Student: The target is curli production assembly/transport component CsgE from Salinibacter: MRGLVVDETITPQGRTFYTEFYGVWQSPPVDGFYTVEVREKPTPGRAALVRVFVNDDVTFQARLQPRTDIAERALQAARRTYGYVRSGQGILQIY

The starting antibody Fv, numbered sequentially along each chain, is: VH: QVQLVQSGAEVKKPGSSVKVSCKASGGSFSKAIIHWVRQAPGQGLEWIGRIILIMDLTNYNQKFKGRATITADKSTSTAYMELSSLRSEDTAVYYCARGGERSPNVLGYWGQGTLVTVSS VL: QIQLTQSPSSLSASVGDRVTITCSASSSVLAIYWYQQKPGKAPKAWIYYTSKLESGVPSRFSGSGSGTDYTLTISSLQPEDFATYYCQQTDPSSATFGGGTKVEIK

Folding the sequences together gives this model.
Amino acid sequence: MRGLVVDETITPQGRTFYTEFYGVWQSPPVDGFYTVEVREKPTPGRAALVRVFVNDDVTFQARLQPRTDIAERALQAARRTYGYVRSGQGILQIY
Amino acid sequence: QVQLVQSGAEVKKPGSSVKVSCKASGGSFSKAIIHWVRQAPGQGLEWIGRIILIMDLTNYNQKFKGRATITADKSTSTAYMELSSLRSEDTAVYYCARGGERSPNVLGYWGQGTLVTVSS
Amino acid sequence: QIQLTQSPSSLSASVGDRVTITCSASSSVLAIYWYQQKPGKAPKAWIYYTSKLESGVPSRFSGSGSGTDYTLTISSLQPEDFATYYCQQTDPSSATFGGGTKVEIK
Repeated sequence: MRGLVVDETITPQGRTFYTEFYGVWQSPPVDGFYTVEVREKPTPGRAALVRVFVNDDVTFQARLQPRTDIAERALQAARRTYGYVRSGQGILQIY
Repeated sequence: QVQLVQSGAEVKKPGSSVKVSCKASGGSFSKAIIHWVRQAPGQGLEWIGRIILIMDLTNYNQKFKGRATITADKSTSTAYMELSSLRSEDTAVYYCARGGERSPNVLGYWGQGTLVTVSS
Repeated sequence: QIQLTQSPSSLSASVGDRVTITCSASSSVLAIYWYQQKPGKAPKAWIYYTSKLESGVPSRFSGSGSGTDYTLTISSLQPEDFATYYCQQTDPSSATFGGGTKVEIK
């Protein structure tokens, strides 16, 4: 069972990114509490800036343009975010 | 062009193991998600598990956890699925499948299938 | 693990009929993927992200839905559409298929 993962995407491109990210996301074996958020900021030219957060730390960001391979970006985001959480960075530990 | 070529049909006895190979060509293997799906005669599709090569992670259908092992050899672009403690109900065609160009989670490319027959 | 229930399990229809196949998830999913399979062949990806057609899929096919309830619709059935259709979801802990819907000639 994955931990809490929050979708805050807005555009169809952002929703695609979230769907692909969620499809491969799994919680690393760590002690502590964390949340994963996928946020989106609109940018000029109808490109979307997506960012993945673990608590308050950004683990990945990318600009989603019409020709962007959104699924590949989402996989890279999942890999980077998994590594970040697995390292214990930004995780609130409960002793 | 992505192609997946599987090993040949096998006849196995109950209690033994089988290891099916799936050699990929075309596309980037290291970025692939390789799934294993089986289909018993006259039955539907049953997902066995997957390997997410970019993350070096595997996921299994709970039904097969403990019996199925999915591995890959990036140097030969080959994925493997091993099923142990075979029973007659494991008789099926075993497919490997890979993510398509639209999404790595969509099974866009399929191997030809490997018939595994388990009989005494 | 999310269970997918397809309905009906089989149907008989005539060329030109409108056909609707449902896929119900035991809990909410983000998207459903559809596959077409003909006897003796591997499945083919058909619809992705719930409603988007794969390359080469005729426009008479459509997909819709959200949450737990999804459909595949063929607006005017053609002879080449007689096949078994499967829905799938991709939860990273378990990717599951529906039981399939066989579309047969009446």

All structures and binding outcomes here are computed estimates, not measurements.

The first trial makes VH K31V and VL Y49Q. The lysine forms a salt bridge with target E72; the tyrosine lies against target T16, T19 and E20 and hydrogen-bonds to E20. Is predicted binding lower or higher?

Tutor: Lower, so the starting design remains the baseline. VH V31 loses the salt bridge and only grazes target L75. VL Q49 keeps the hydrogen bond but not the ring's packing. Either loss could matter.

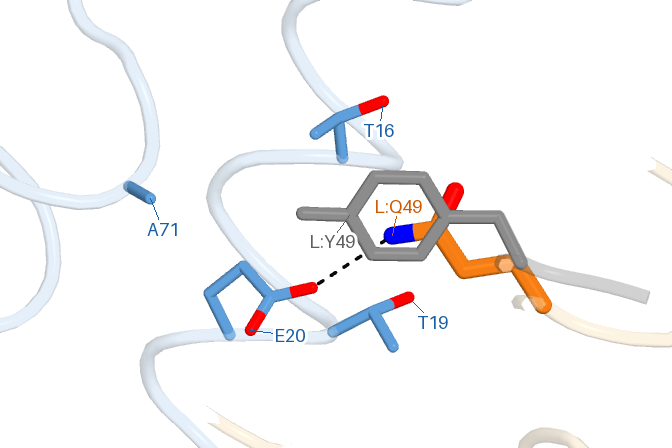
VL Y49Q, with the old side chain gray, the new one orange, and target T16, T19, E20 and A71 blue. Here and below, any dashes link polar atoms that lie close in one sampled model; the text follows the consensus of the predictions, so the two can differ.

Student: VH R50 hydrogen-bonds to the backbone of target G23, VL Y33 brushes target T19, and VL K52 has no stable contact. Rate VH R50E with VL Y33H and K52S as positive, negative or null for affinity.

Tutor: Strongly negative, by prediction. No reliable pose emerges. Glutamate cannot donate arginine's hydrogen bond, which may contribute.

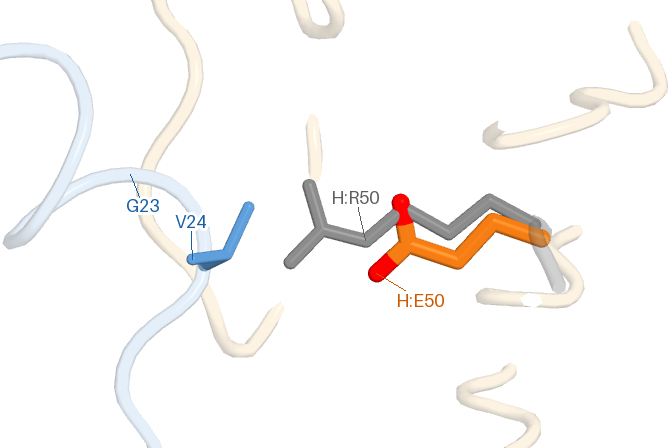
VH R50E, laid onto the earlier design's pose, with target G23 and V24.

Student: VH I33 grazes target V24 and L75, VH I54 rests on target Q76 and R79, and VL P92 on target Y22. Are VH I33V, VH I54E and VL P92E bad news for binding?

Tutor: Yes, very bad news in the model, which cannot place the binder confidently. Putting charges at nonpolar packing positions may be costly.

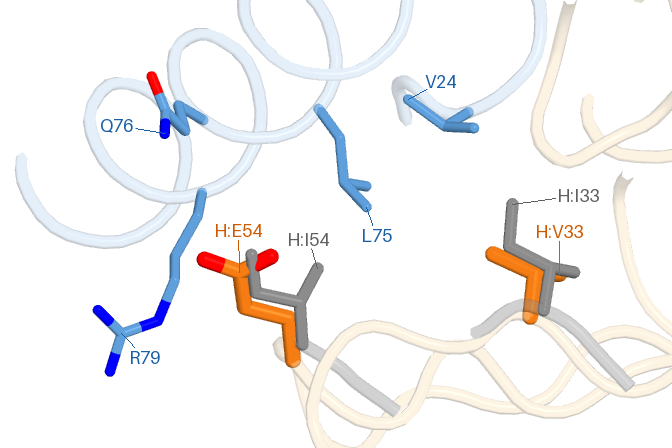
VH I54E and I33V with target V24, L75, Q76 and R79.

Student: Next come VL Y49H, T90N and P92W. The tyrosine covers target T16, T19 and E20, the threonine skims G23, and the proline meets Y22. Is binding lower or higher?

Tutor: Lower, as predicted. VL H49 retains packing and a hydrogen bond only with target E20, VL N90 has no lasting contact, and VL W92 reaches target R2 instead. VH N105 gains contacts with target E20 and G23, apparently too little to offset the lost packing.

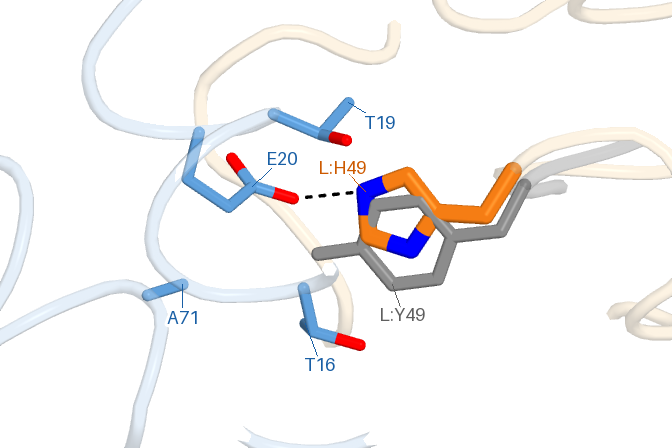
VL Y49H with target T16, T19, E20 and A71.

Student: VH M55 nestles against target A78, R79 and Y82, VH L57 against target Q26 and Y82, and VL D91 brushes target G23. How do VH M55W, VH L57V and VL D91R rate?

Tutor: Strongly negative for predicted affinity, with no dependable pose. Tryptophan may be too bulky for methionine's place, though the other replacements could be responsible.

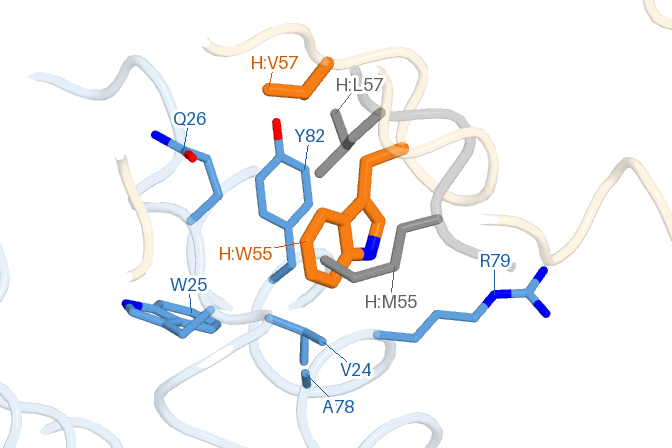
VH M55W and L57V with target V24, W25, Q26, A78, R79 and Y82.

Student: VL D91L and P92G alter the light touch on target G23 and the packing against target Y22, respectively. Is that bad news?

Tutor: No, neither good nor bad for predicted binding, and the baseline stays. VL L91 now leans on target Y22 while VL G92 hardly reaches it, so one contact may compensate for the other.

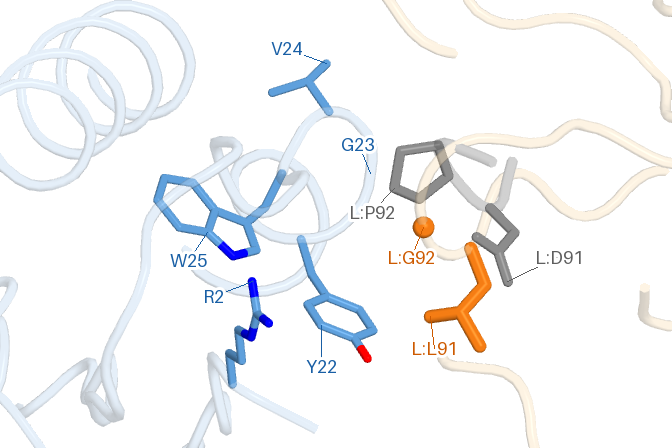
VL P92G and D91L with target R2, Y22, G23, V24 and W25.

Student: VH M55D replaces the methionine against target A78, R79 and Y82, and VL K52L a lysine without stable contacts. Does binding go down or up?

Tutor: Far down, in the prediction, and the pose is uncertain. A short, charged aspartate is probably a poor substitute for methionine's nonpolar packing.

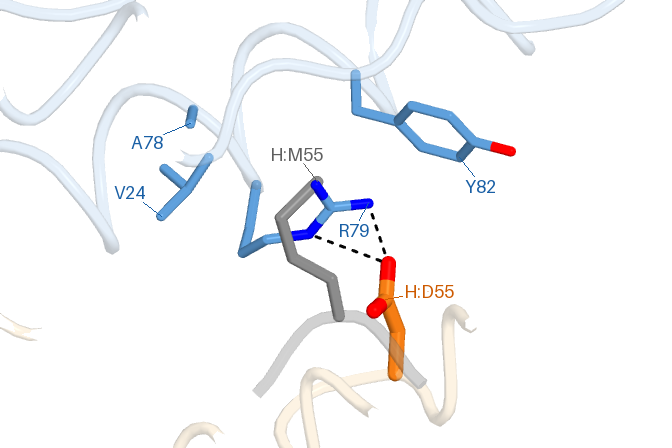
VH M55D with target V24, A78, R79 and Y82.

Student: VH L57 contacts target Q26 and Y82, while VL L30 sits against target Y18, T19 and Y22. Rate VH L57I with VL L30Y.

Tutor: Negative, most likely, for modelled affinity. VH I57 keeps the same partners, but VL Y30 lies against target D7, R15 and Y18, leaving T19 and Y22. The ring may not fit where leucine does.

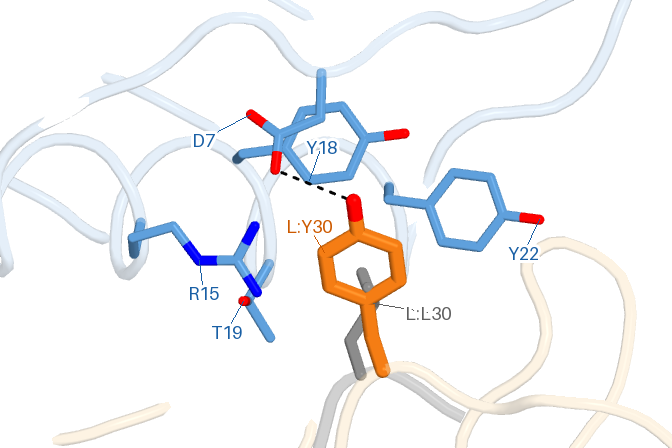
VL L30Y with target D7, R15, Y18, T19 and Y22.

Student: VH I33 only skims target V24 and L75, and VH R102 target A71. Are VH I33E and R102G bad news?

Tutor: Yes, very bad news for predicted binding. The pose changes, with VH E33 forming salt bridges to target R79 and R80 and VH G102 grazing target D69. A charge beside the nonpolar patch may disfavor the original pose.

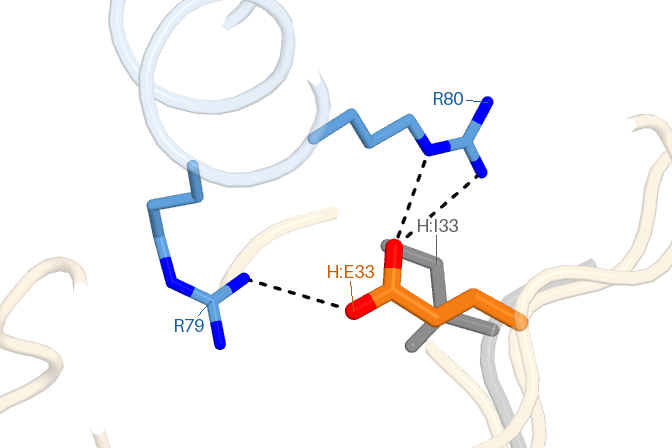
VH I33E with target R79 and R80, the old binder laid onto the new pose.

Student: VH L57 rests on target Q26 and Y82, and VH N59 hydrogen-bonds to that Q26. Is binding lower or higher after VH L57H and N59S?

Tutor: Much lower, as computed. VH H57 packs and hydrogen-bonds with target Q26 but leaves Y82, and VH S59 scarcely reaches Q26. These losses seem to outweigh new packing of VH M55 on target Q26 and VH N105 on target G23.

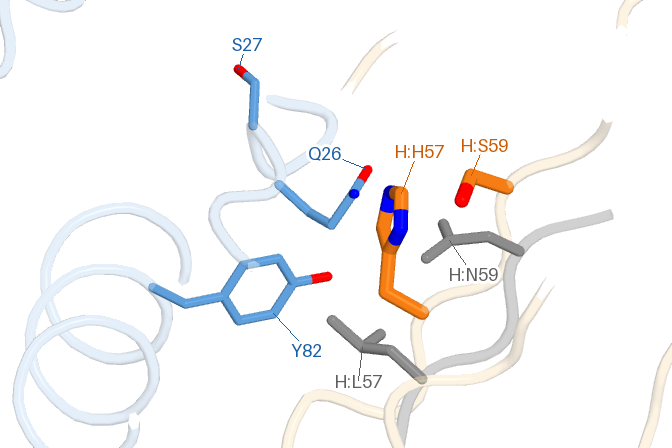
VH L57H and N59S with target Q26, S27 and Y82.

Student: Rate VH M55Q and L57I, where the old side chains together cover target Q26, A78, R79 and Y82.

Tutor: Strongly negative for expected affinity, with no trustworthy pose. Glutamine is about methionine's size, so polarity may be the trouble, although its effect is not isolated.

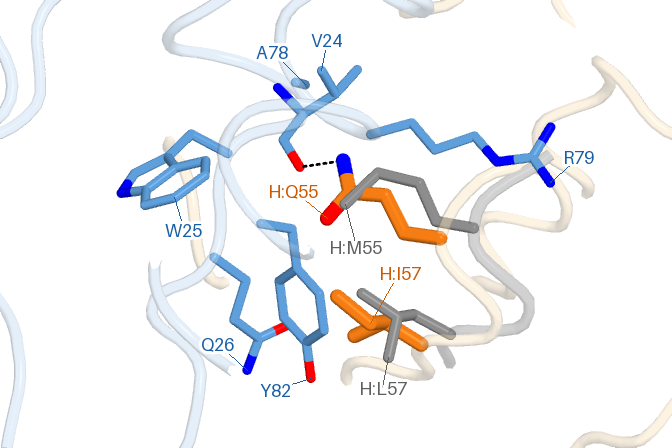
VH M55Q and L57I with target V24, W25, Q26, A78, R79 and Y82.

Student: VH N105 lightly touches target E20, G23 and V24, and VL L30 lies against target Y18, T19 and Y22. Are VH N105I and VL L30P bad news?

Tutor: No, they are good news for predicted binding, and both enter the baseline. VH I105 settles against target T19, E20 and G23, while VL P30 keeps leucine's partners. Packing also appears between VH I33 and target V24, VH I52 and target Q26, and VL T90 and target G23. A nonpolar side chain plausibly suits the helix surface that this glycine leaves open.

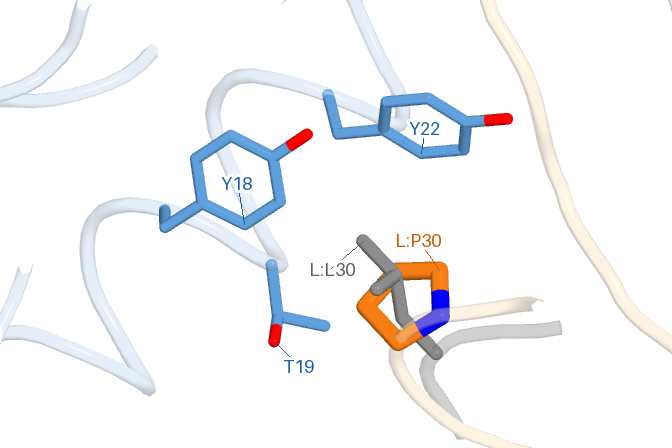
VL L30P with target Y18, T19 and Y22.

Student: In this baseline, VH P104 grazes target E20, V24 and A71, and VH I105 covers target T19, E20 and G23. Is binding lower or higher after VH P104K and I105L?

Tutor: Higher, by prediction, and both carry forward. VH K104 rests on target A71 and hydrogen-bonds through its backbone to target E20, while VH L105 keeps isoleucine's partners. Proline lacks a backbone NH, so supplying one may help, even though VH I33 loses packing on target V24 and VL P92 on target W25.

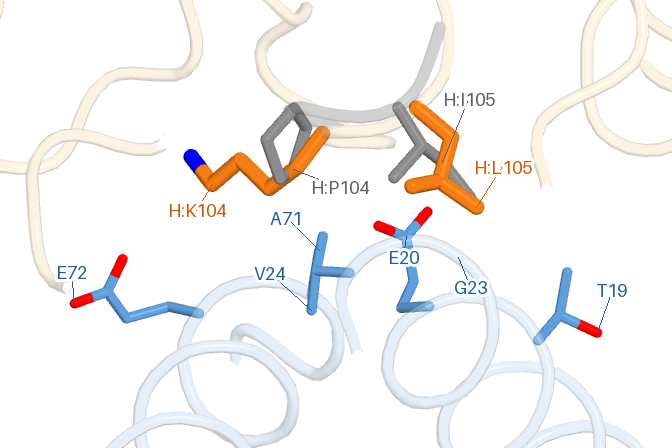
VH I105L and P104K with target T19, E20, G23, V24, A71 and E72.

Student: VH L57 still meets target Q26 and Y82, and VL T90 sits on target G23. Rate VH L57T with VL T90S.

Tutor: Null, most likely, for predicted affinity, so neither is kept. VH T57 retains both partners and adds a hydrogen bond to target Q26, while VL S90 only brushes target Y22 and G23. VH I33 and VL P92 regain their lost packing. Gains and losses may cancel.

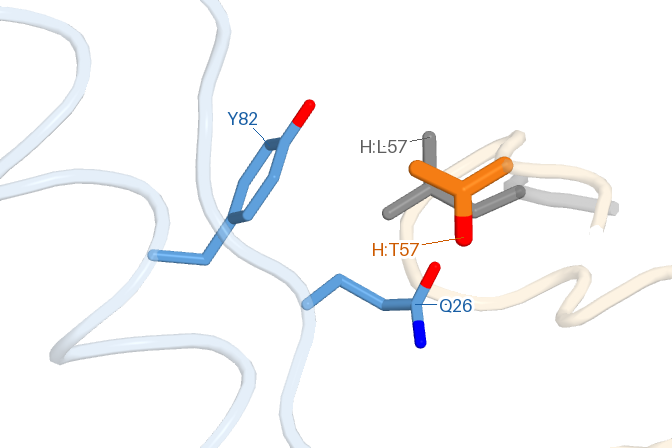
VH L57T with target Q26 and Y82.

Student: VH K104 bonds to target E20 and touches A71; VH L105 lies along target T19, E20 and G23. Are VH K104P and L105H bad news?

Tutor: Yes, predicted binding falls sharply. VH P104 loses the hydrogen bond and merely skims target E20 and A71. VH H105 bonds to the backbone of target E20 and contacts E20, G23 and V24, but leaves T19. Since earlier baselines tolerate the proline, histidine probably shares the blame.

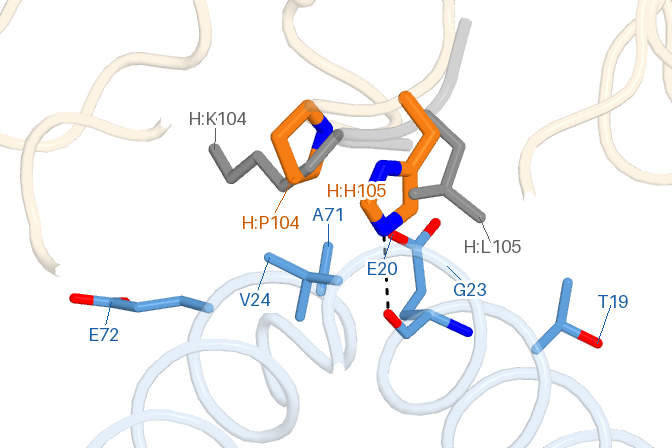
VH L105H and K104P with target T19, E20, G23, V24, A71 and E72.

Student: Consider VH I33D, M55Y and L105R. On the target, the isoleucine grazes V24, the methionine meets Q26, A78, R79 and Y82, and the leucine covers T19, E20 and G23. Lower or higher?

Tutor: Predicted binding is far lower. VH D33 still grazes target V24. VH Y55 packs against that valine and bonds to its backbone, but leaves target R79. VH R105 gains a salt bridge to target E20 and a bond to G23's backbone, but leaves T19. VH L57 also loses target Q26, and VL T90 its packing on target G23. The new polar contacts may not repay the cost of shedding water and losing packing.

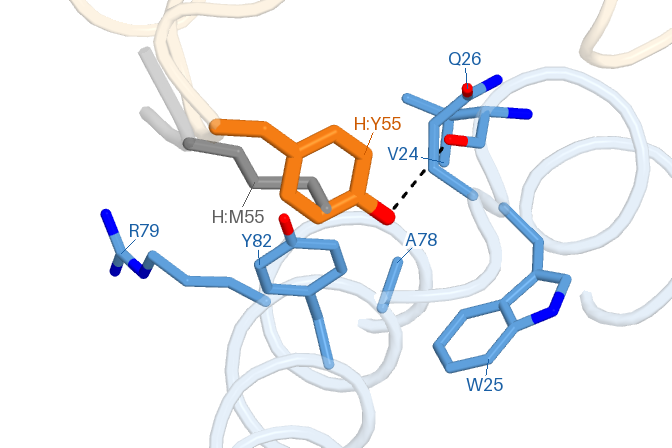
VH M55Y with target V24, W25, Q26, A78, R79 and Y82.

Student: VL P30 now rests on target T19 and Y22, while VL S94 and A95 have no consistent contact. Rate VL P30S, S94G and A95V.

Tutor: Positive, most likely, for computed affinity, and all three join the baseline. VL S30 packs against target T19 and hydrogen-bonds to it, which may help, although VH M55 loses target Q26. VL G94 and V95 still make no stable contact, so contacts cannot explain any part they play.

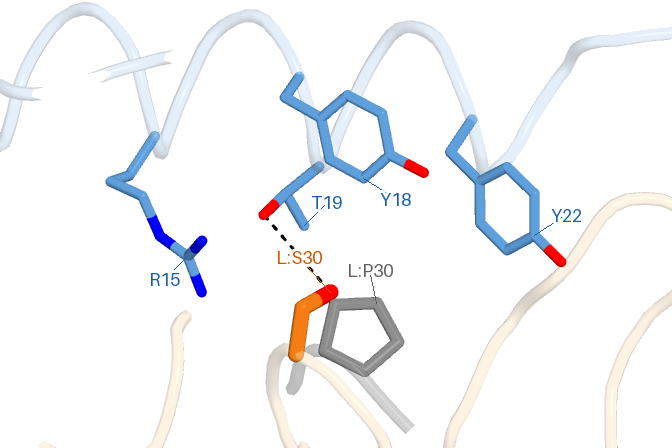
VL P30S with target R15, Y18, T19 and Y22.

Student: Which design is best overall?

Tutor: The one carrying VH P104K and N105L with VL L30S, S94G and A95V. It has a confidently modelled interface and is predicted to bind far better than the start: VH: QVQLVQSGAEVKKPGSSVKVSCKASGGSFSKAIIHWVRQAPGQGLEWIGRIILIMDLTNYNQKFKGRATITADKSTSTAYMELSSLRSEDTAVYYCARGGERSKLVLGYWGQGTLVTVSS VL: QIQLTQSPSSLSASVGDRVTITCSASSSVSAIYWYQQKPGKAPKAWIYYTSKLESGVPSRFSGSGSGTDYTLTISSLQPEDFATYYCQQTDPSGVTFGGGTKVEIK

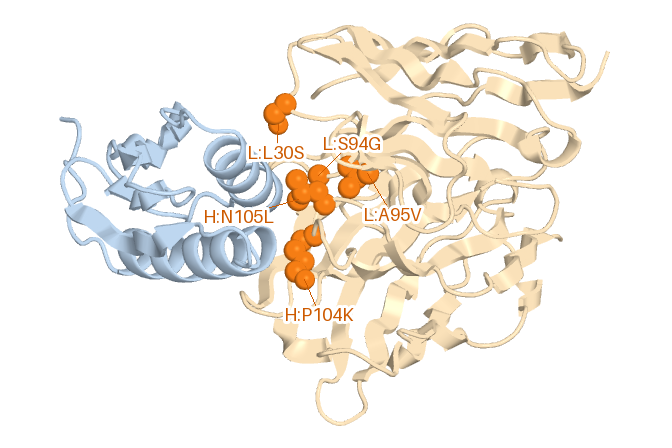
The final complex, with the target pale blue, the binder pale orange, and side chains that differ from the start as orange spheres.

Student: What does this target want from a binder?

Tutor: The predictions favor close packing along the target helix from T16 to V24, with hydrogen bonds to its E20 from VH S103, VL Y49 and the backbone of VH 104. They favor an aliphatic side chain at VH 105, the tyrosine ring at VL 49, and a compact residue such as serine at VL 30 beside target T19. VL 91 and 92 appear able to share the job of covering target Y22.

Around target L75, A78, R79 and Y82, they favor keeping nonpolar VH I54 and M55, with leucine or threonine at VH 57. VH I52 covers target V24, while VH R50 and N59 supply hydrogen bonds to target G23 and Q26.

Because the replacements come in groups, individual effects remain inferences. Still, the predictions favor avoiding acidic residues at VH 33, 50 and 54, polar or aromatic ones at VH 55, and histidine or arginine at VH 105, even where they offer a new salt bridge or hydrogen bond.